# Antibody loop contacts with a SmpA/OmlA family protein

A site that mixes hydrophobic side chains, charged groups and exposed strand backbone poses a chemical problem: a binder must cover the nonpolar surface while finding partners for the polar groups it takes out of water. Here the site belonged to a SmpA/OmlA family protein from Bacteroidota, and the binder was an antibody Fv.

Target sequence: MIKNIKYLYLFILVCGCAPKTEIAKYGQHYQKFNDYKSLAEAVKLMPTDISTSEVKKILGDPIDNGFDYRYLVDSTGVNNCPVGAVFNIDQKGKITNRWIDEICE

Starting Fv: VH: EVQLVESGGGLVQPGRSLTLSCGASGFDVVLQSMHWVRQAPGKGLEWVSGIEPGSSVIGYADSVKGRFIISRDNAKNSLYLHMRSLTAEDTALYYCAKVRHRGGGGDSGADYWGQGTLVTVSS VL: QSVLTQPPSVSAAPGQKVAISCSGSTSNIGAGDVSWYQQFPGTAPKLLLYDDSKRLSGIPDRFSGSKSGTSATLGITGLQTGDEAVYFCSTWDDSLDRFLFGGGTKLTVL

Modelled complex:
Amino acid sequence: MIKNIKYLYLFILVCGCAPKTEIAKYGQHYQKFNDYKSLAEAVKLMPTDISTSEVKKILGDPIDNGFDYRYLVDSTGVNNCPVGAVFNIDQKGKITNRWIDEICE
Amino acid sequence: EVQLVESGGGLVQPGRSLTLSCGASGFDVVLQSMHWVRQAPGKGLEWVSGIEPGSSVIGYADSVKGRFIISRDNAKNSLYLHMRSLTAEDTALYYCAKVRHRGGGGDSGADYWGQGTLVTVSS
Amino acid sequence: QSVLTQPPSVSAAPGQKVAISCSGSTSNIGAGDVSWYQQFPGTAPKLLLYDDSKRLSGIPDRFSGSKSGTSATLGITGLQTGDEAVYFCSTWDDSLDRFLFGGGTKLTVL
């Protein structure tokens, strides 16, 4: 039962609308600049059960290896490997893990 | 630019508790797998515990199971080892280590280590 | 009494070569990827090799790794006095559900 605008704002905040707005902002900045900070902040704000389609909506088109999605930044690591976010994908198409590091084969 | 700094070690009596901290810079702890590894004086390395990017605990060495708890804090960018019921066998230099990830999944060893924090358990 | 067995020590002259063995089982070396670490006195371990044989950037190619069955080997050629250290192997064990380190091998260059 919502009697006034104050209780409506509390209900919206409990539903987590602000984190989705923040994720989209960082994701759009990453898509434009390929910067580490925006990528890292977007990934940290993602829910643990995020889908591959939701990740693509936030970060754009990945490097799609089937078994993972990769999103690179503009720099290389100390071992001259690409740096970026990796989303591991199981045989059912579910994201099982996500990490950001130098990606060395 | 990656740095790991352990703290919280010291001299404690058997049966007491202690919490070790590992402050990280140059990367986000919540986005990496992290280990605690210890080395008793004059001895080899012993893996103590690890934690995955999704906050799942990898496990614990049998010698510390039920007594030690690994955790981390995103806001402080820090890894913790909560140690209870300490014994003389827990005397060691405790390292935190960042785990290296490789393409295609899996972990490929620990590429960055702190300098360690010494825990001495003695009456 | 490490699950991963290494010789306690090896030695050779400068310019020579050594091989450091790491023996395990089907549940660890036989199933997992082997890493090798170098540790100088009073310092933290340093990762040299990962994924059985791959060198980190900046590690000279005179350090090499191989694996056969349940045994792994670190090879070091062109030994230098600066190579004196303790060397550890490491891998995951599927049966014990934990990471293992070998007991360490002290290399002396004399």

All structures and binding outcomes were computed, and none was checked by experiment. Numbering runs sequentially along each chain, without an antibody numbering scheme. Antibody residues are marked heavy or light, and unmarked residues belong to the target. Each mutant was built from and compared with the working design, the best one up to that point.

## The heavy-chain loops against the helix and strands

In the starting model, heavy Asp28, Val30 and Leu31 of CDR-H1 gathered around the helical residue Lys44. Heavy Lys98 formed a salt bridge with Asp101, while CDR-L2 reached Asn79 and Glu105.

Applied to the starting design, heavy Gly54Val favored predicted binding and was carried forward. Glycine at this CDR-H2 position had made no lasting contact, whereas valine lay against Thr48 and Arg98. Heavy Pro53 also settled onto Trp99, although heavy Leu31 left Ala40. The small branched side chain probably covered surface that glycine had left open.

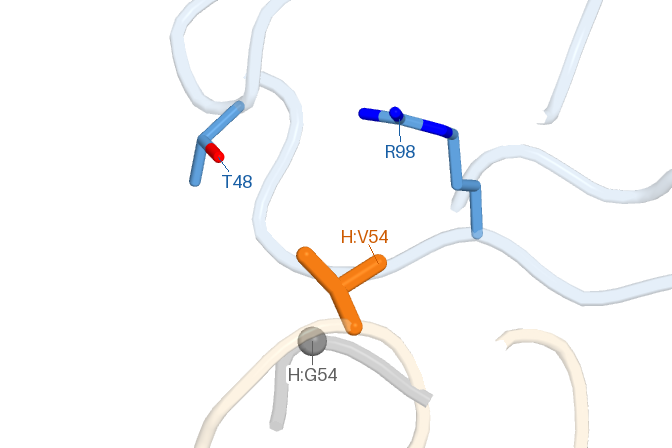
Heavy Gly54Val is shown with Thr48 and Arg98, with the old residue in gray, the new one in orange and target residues in blue. Dashes in these pictures mark polar contacts in a single prediction; the text goes by what most predictions agree on, which may be fewer bonds.

According to the model, heavy Leu31Val/Gly104Leu likely diminished binding, and the mutant was dropped. Heavy Leu31 had spanned Val43, Lys44 and Ile100, but valine engaged only Ile100, through packing and a backbone hydrogen bond. In CDR-H3, heavy Leu104 made firmer contact with Phe67 than glycine had. Lost reach toward the helix was a plausible cause, though neither swap was tested alone.

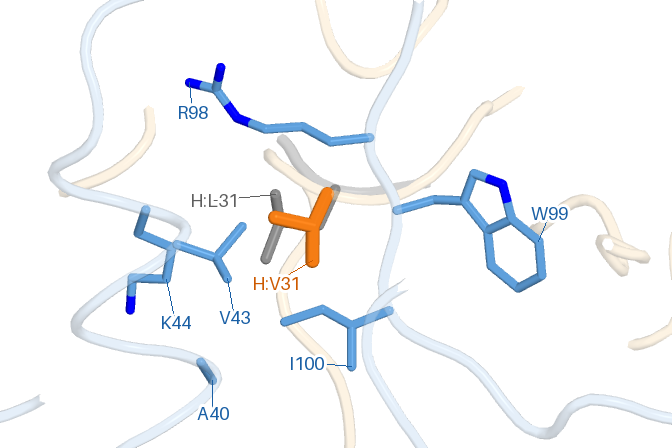
Heavy Leu31Val is shown among target residues including Val43, Lys44 and Ile100.

The computed binding outcome for heavy His101Phe, relative to the working design, was a loss, so histidine stayed. Both rings rested on Trp99 from CDR-H3, and phenylalanine also met Asn97. These contacts did not explain the decline.

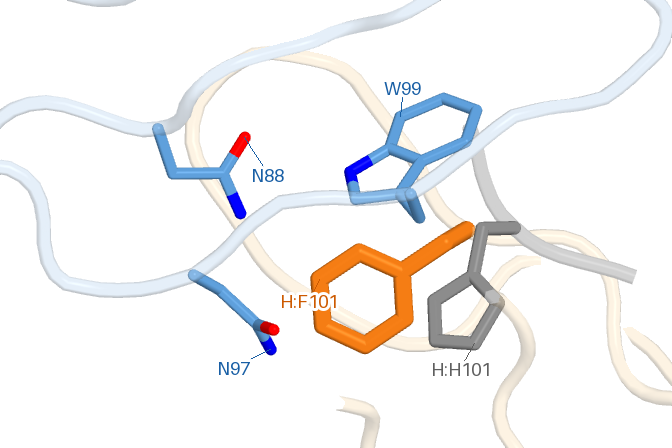
Heavy His101Phe is shown with Asn88, Asn97 and Trp99.

The antibody was next altered by heavy Arg102Ile, which loosened its predicted grip. This CDR-H3 arginine had only grazed Trp99 and Cys104. Isoleucine grazed Trp99 alone, and heavy Leu31 regained Ala40. A largely exposed position near an acidic stretch of the target may have suited a positive charge better than a hydrocarbon. Arginine was retained.

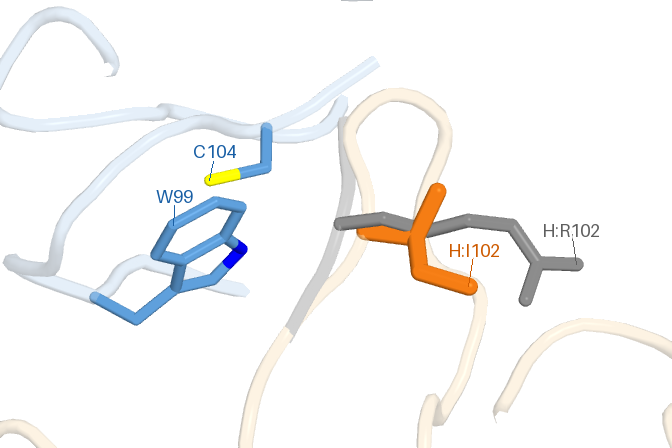
Heavy Arg102Ile is shown with Trp99 and Cys104.

The modelled consequence of heavy His101Tyr/Gly103Pro with light Leu56Ile was stronger binding, and this mutant became the working design. Tyrosine preserved the Trp99 contact and added a hydrogen bond to Asn97, which a phenylalanine side chain cannot make. Proline replaced a loosely engaged glycine, leaning on Trp99 and hydrogen bonding through its backbone to Asn88, and it may have stiffened CDR-H3. Light position 56 remained at the fringe of Asn79. The contacts pointed to the heavy-chain swaps without isolating either.

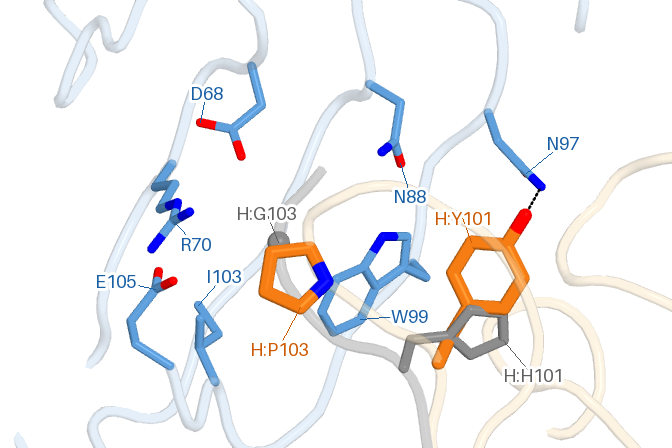
Heavy His101Tyr/Gly103Pro is shown among target residues including Asn88, Asn97 and Trp99.

## The surface from Asn97 to Glu102

Following heavy Val54Gln/Gly105Tyr, the complex was predicted to be far less stable, and neither swap was kept. Glutamine lay against Arg98 as valine had, while tyrosine found no lasting partner where glycine had skimmed Asn88. Heavy Leu31 exchanged Val43 for Ala40. These modest changes left the size of the loss unexplained, although CDR-H3 may have needed glycine's backbone freedom.

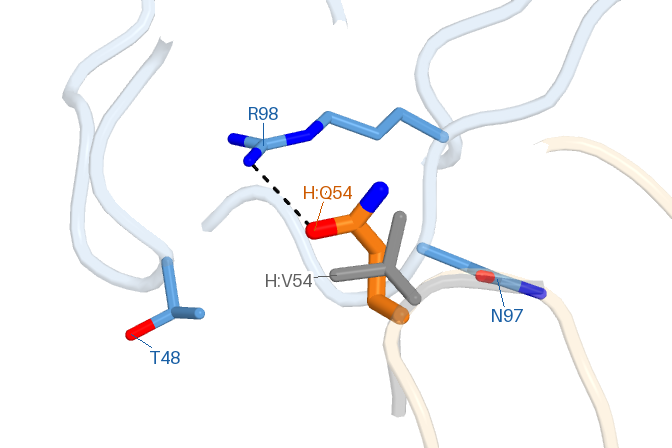
Heavy Val54Gln is shown with Thr48, Asn97 and Arg98.

Applied to the working design, heavy Gly26Tyr/Pro53Tyr with light Tyr50Trp strongly disfavored predicted binding and was discarded. Heavy Tyr26 lost glycine's faint contact with Tyr36, and heavy position 53 shifted from Trp99 to Arg98. The light framework tryptophan pressed against Cys104, and further packing appeared at Ala40, Thr48 and Glu105. However, heavy Tyr101 lost its hydrogen bond to Asn97, and heavy Gln32 came off Asp101. The added bulk may have disturbed the seating of the loops.

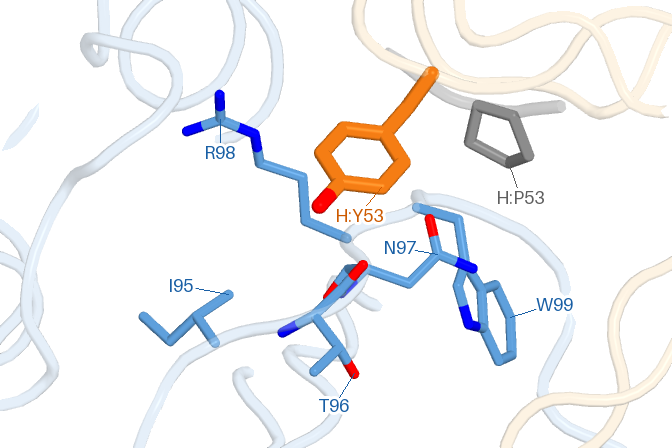
Heavy Pro53Tyr is shown beside the target segment from Ile95 to Trp99.

By the model's account, heavy Gln32Ser/Tyr101Phe/Gly104Ser/Asp107Pro likely enhanced binding, and all four swaps were adopted. The contacts offered no clear reason. Heavy Ser32 in CDR-H1 gave up glutamine's hydrogen bond to the Ile100 backbone and its contact with Asp101. Heavy Phe101 kept Trp99 but lost the Asn97 bond, and heavy Ser104 and Pro107 had no steady partners. Proline may have helped by shaping the loop or removing a negative charge. Phenylalanine had fared worse than histidine earlier, so its presence here did not establish a benefit.

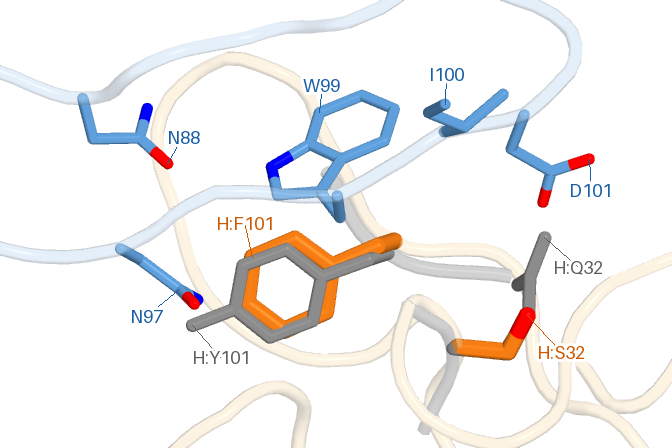
Heavy Gln32Ser/Tyr101Phe is shown with Asn88, Asn97, Trp99, Ile100 and Asp101.

For heavy Glu52Gln, the predicted binding outcome against the working design was a gain, and the swap was kept. The CDR-H2 glutamate had only brushed Asn97, and glutamine made no persistent contact. Because the two are similar in size, the benefit may have come from removing an unpaired negative charge near the interface.

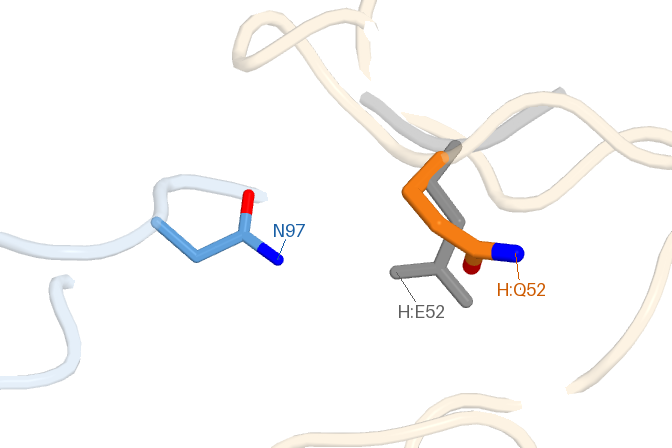
Heavy Glu52Gln is shown with Asn97.

The swap heavy Arg100Lys left the modelled grip about as it was. Both CDR-H3 side chains formed a salt bridge with Glu102, suggesting that either positive group could serve. The working design kept arginine.

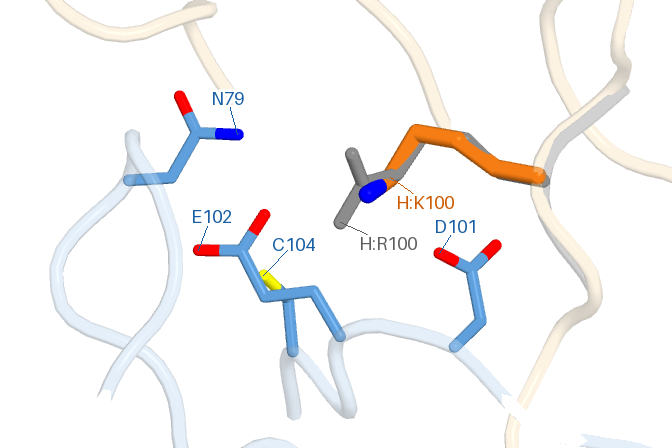
Heavy Arg100Lys is shown with Asn79, Asp101, Glu102 and Cys104.

## Ile100 and the neighboring target loops

The computed consequence of heavy Ser32Gly was much weaker binding, so serine remained. Only a marginal contact with Ile100 disappeared, seemingly too little to explain the loss. Glycine may have made CDR-H1 too flexible next to the closely packed heavy Leu31.

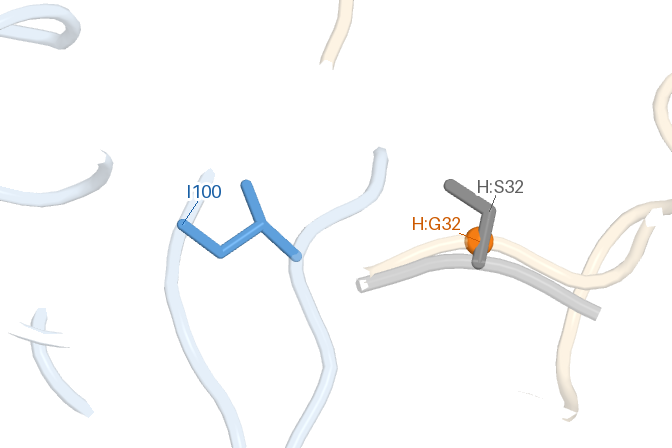
Heavy Ser32Gly is shown with Ile100.

After heavy Ser32Phe/Ser104Asp with light Ser57Thr, the modelled complex was far less stable, and the mutant was set aside. Phenylalanine reached Ile100 and Asp101, while aspartate, like serine, stayed at the edge of Asn88. Threonine preserved the CDR-L2 contacts with Val78 and Asn79 and added a hydrogen bond to the latter, and the heavy Gly105 backbone bonded to Asn97. Against these gains, heavy Asp28 lost its hydrogen bond to Tyr36, and heavy Leu31 lost its backbone pairing with Ile100. The large ring may have displaced CDR-H1, though its effect was not isolated.

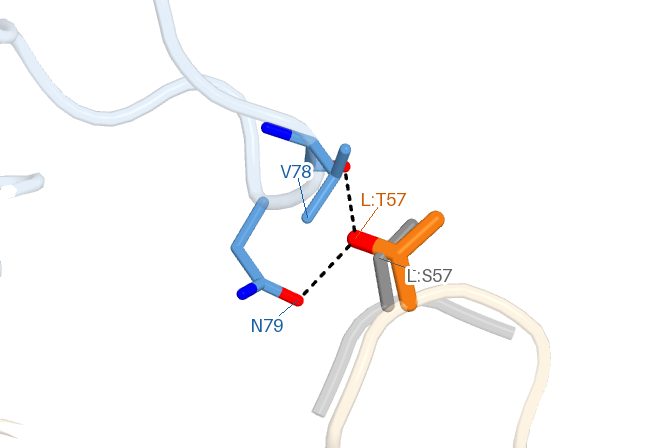
Light Ser57Thr is shown with Val78 and Asn79.

Introduced into the working design, heavy Pro103Lys disfavored predicted binding and was not retained. Lysine lay along Glu105 and formed a salt bridge with it, but proline's backbone bond to Asn88 vanished, as did the bridge from heavy Arg100 to Glu102. The loop appeared to trade one ion pair for another while giving up proline's rigidity.

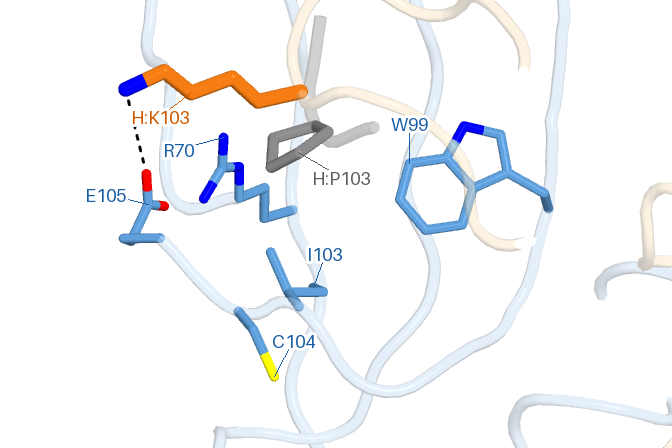
Heavy Pro103Lys is shown among target residues including Trp99 and Glu105.

## CDR-H2 and CDR-H1 along the strand backbone

The model indicated that heavy Pro53Gly/Ser56Gly likely enhanced binding, and both swaps were carried forward. Heavy Gly53 gave up proline's packing against Trp99, while heavy Gly56 made a backbone hydrogen bond to Asn97 where serine had been unengaged. The backbones of heavy Gln52 and Val54 also bonded to Asn97, and heavy Val54 paired with the Arg98 backbone. Together, the glycines probably let CDR-H2 turn its peptide groups toward the strand.

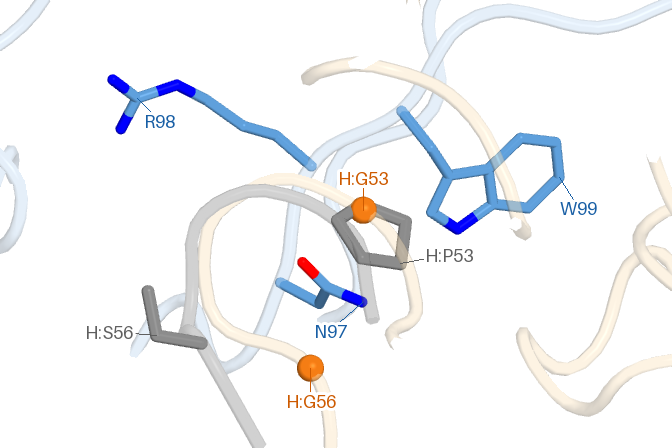
Heavy Pro53Gly/Ser56Gly is shown with Asn97, Arg98 and Trp99.

Following heavy Leu31Gln/Ser32Arg with light Tyr50Trp/Asp51Asn, the complex was predicted to be much less stable, and the working design stood. Glutamine kept packing against Ile100 and bonded to the Ala40 backbone, but lost leucine's helix packing and backbone pairing with Ile100. Arginine gained a hydrogen bond to that backbone and a salt bridge with Asp101. Light Trp50 stayed on Cys104, and light position 51 drifted from the margin of Cys104 to that of Glu105. Heavy Asp28 lost its Tyr36 bond and Lys44 packing, and Asn97 exchanged heavy Gln52 for heavy Gly105 as a partner. Disruption of CDR-H1 was a likely, though unisolated, cause.

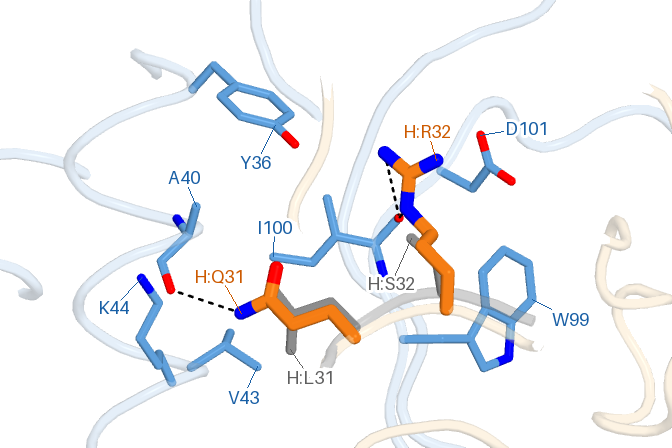
Heavy Leu31Gln/Ser32Arg is shown among target residues including Ala40, Lys44, Ile100 and Asp101.

## The assembled interface

The best design combined heavy Gln32Ser/Glu52Gln/Pro53Gly/Gly54Val/Ser56Gly/His101Phe/Gly103Pro/Gly104Ser/Asp107Pro with light Leu56Ile. Its interface was modelled with confidence, and its predicted binding was far better than that of the starting Fv.

Final Fv: VH: EVQLVESGGGLVQPGRSLTLSCGASGFDVVLSSMHWVRQAPGKGLEWVSGIQGVSGVIGYADSVKGRFIISRDNAKNSLYLHMRSLTAEDTALYYCAKVRFRPSGGPSGADYWGQGTLVTVSS VL: QSVLTQPPSVSAAPGQKVAISCSGSTSNIGAGDVSWYQQFPGTAPKLLLYDDSKRISGIPDRFSGSKSGTSATLGITGLQTGDEAVYFCSTWDDSLDRFLFGGGTKLTVL

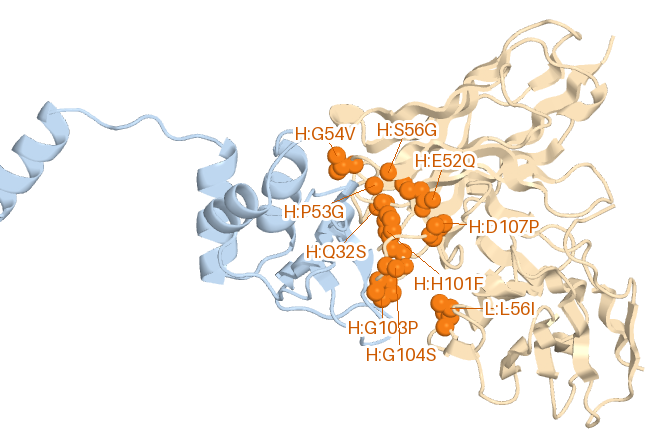
The final complex is shown with the target in pale blue, the antibody in pale orange and side chains that differ from the start as orange spheres.

The predictions favored a CDR-H1 joining helix to strand, with acidic heavy Asp28 against Tyr36 and Lys44, and hydrophobic heavy Leu31 long enough to span Val43, Lys44 and Ile100. Serine suited heavy position 32. In CDR-H2, they favored a neutral heavy position 52, valine against Arg98, and glycines at heavy positions 53 and 56, with the loop backbone bonding to Asn97 and Arg98.

The favored CDR-H3 placed positive charges at heavy positions 98 and 100 opposite Asp101 and Glu102, an aromatic ring at heavy 101 on Trp99, and proline at heavy 103. Light Tyr50 covered Cys104, while polar light Lys54 and Ser57 hydrogen bonded to the target's loops.

The predictions argued against glycine at heavy 32, isoleucine at heavy 102 and lysine at heavy 103. On the weaker evidence of combined swaps, they also disfavored a shorter or polar heavy 31 and bulk at heavy 32 or 53. New packing or salt bridges did not pay off in the mutants that broke the existing CDR-H1 contacts with Tyr36 and the Ile100 backbone.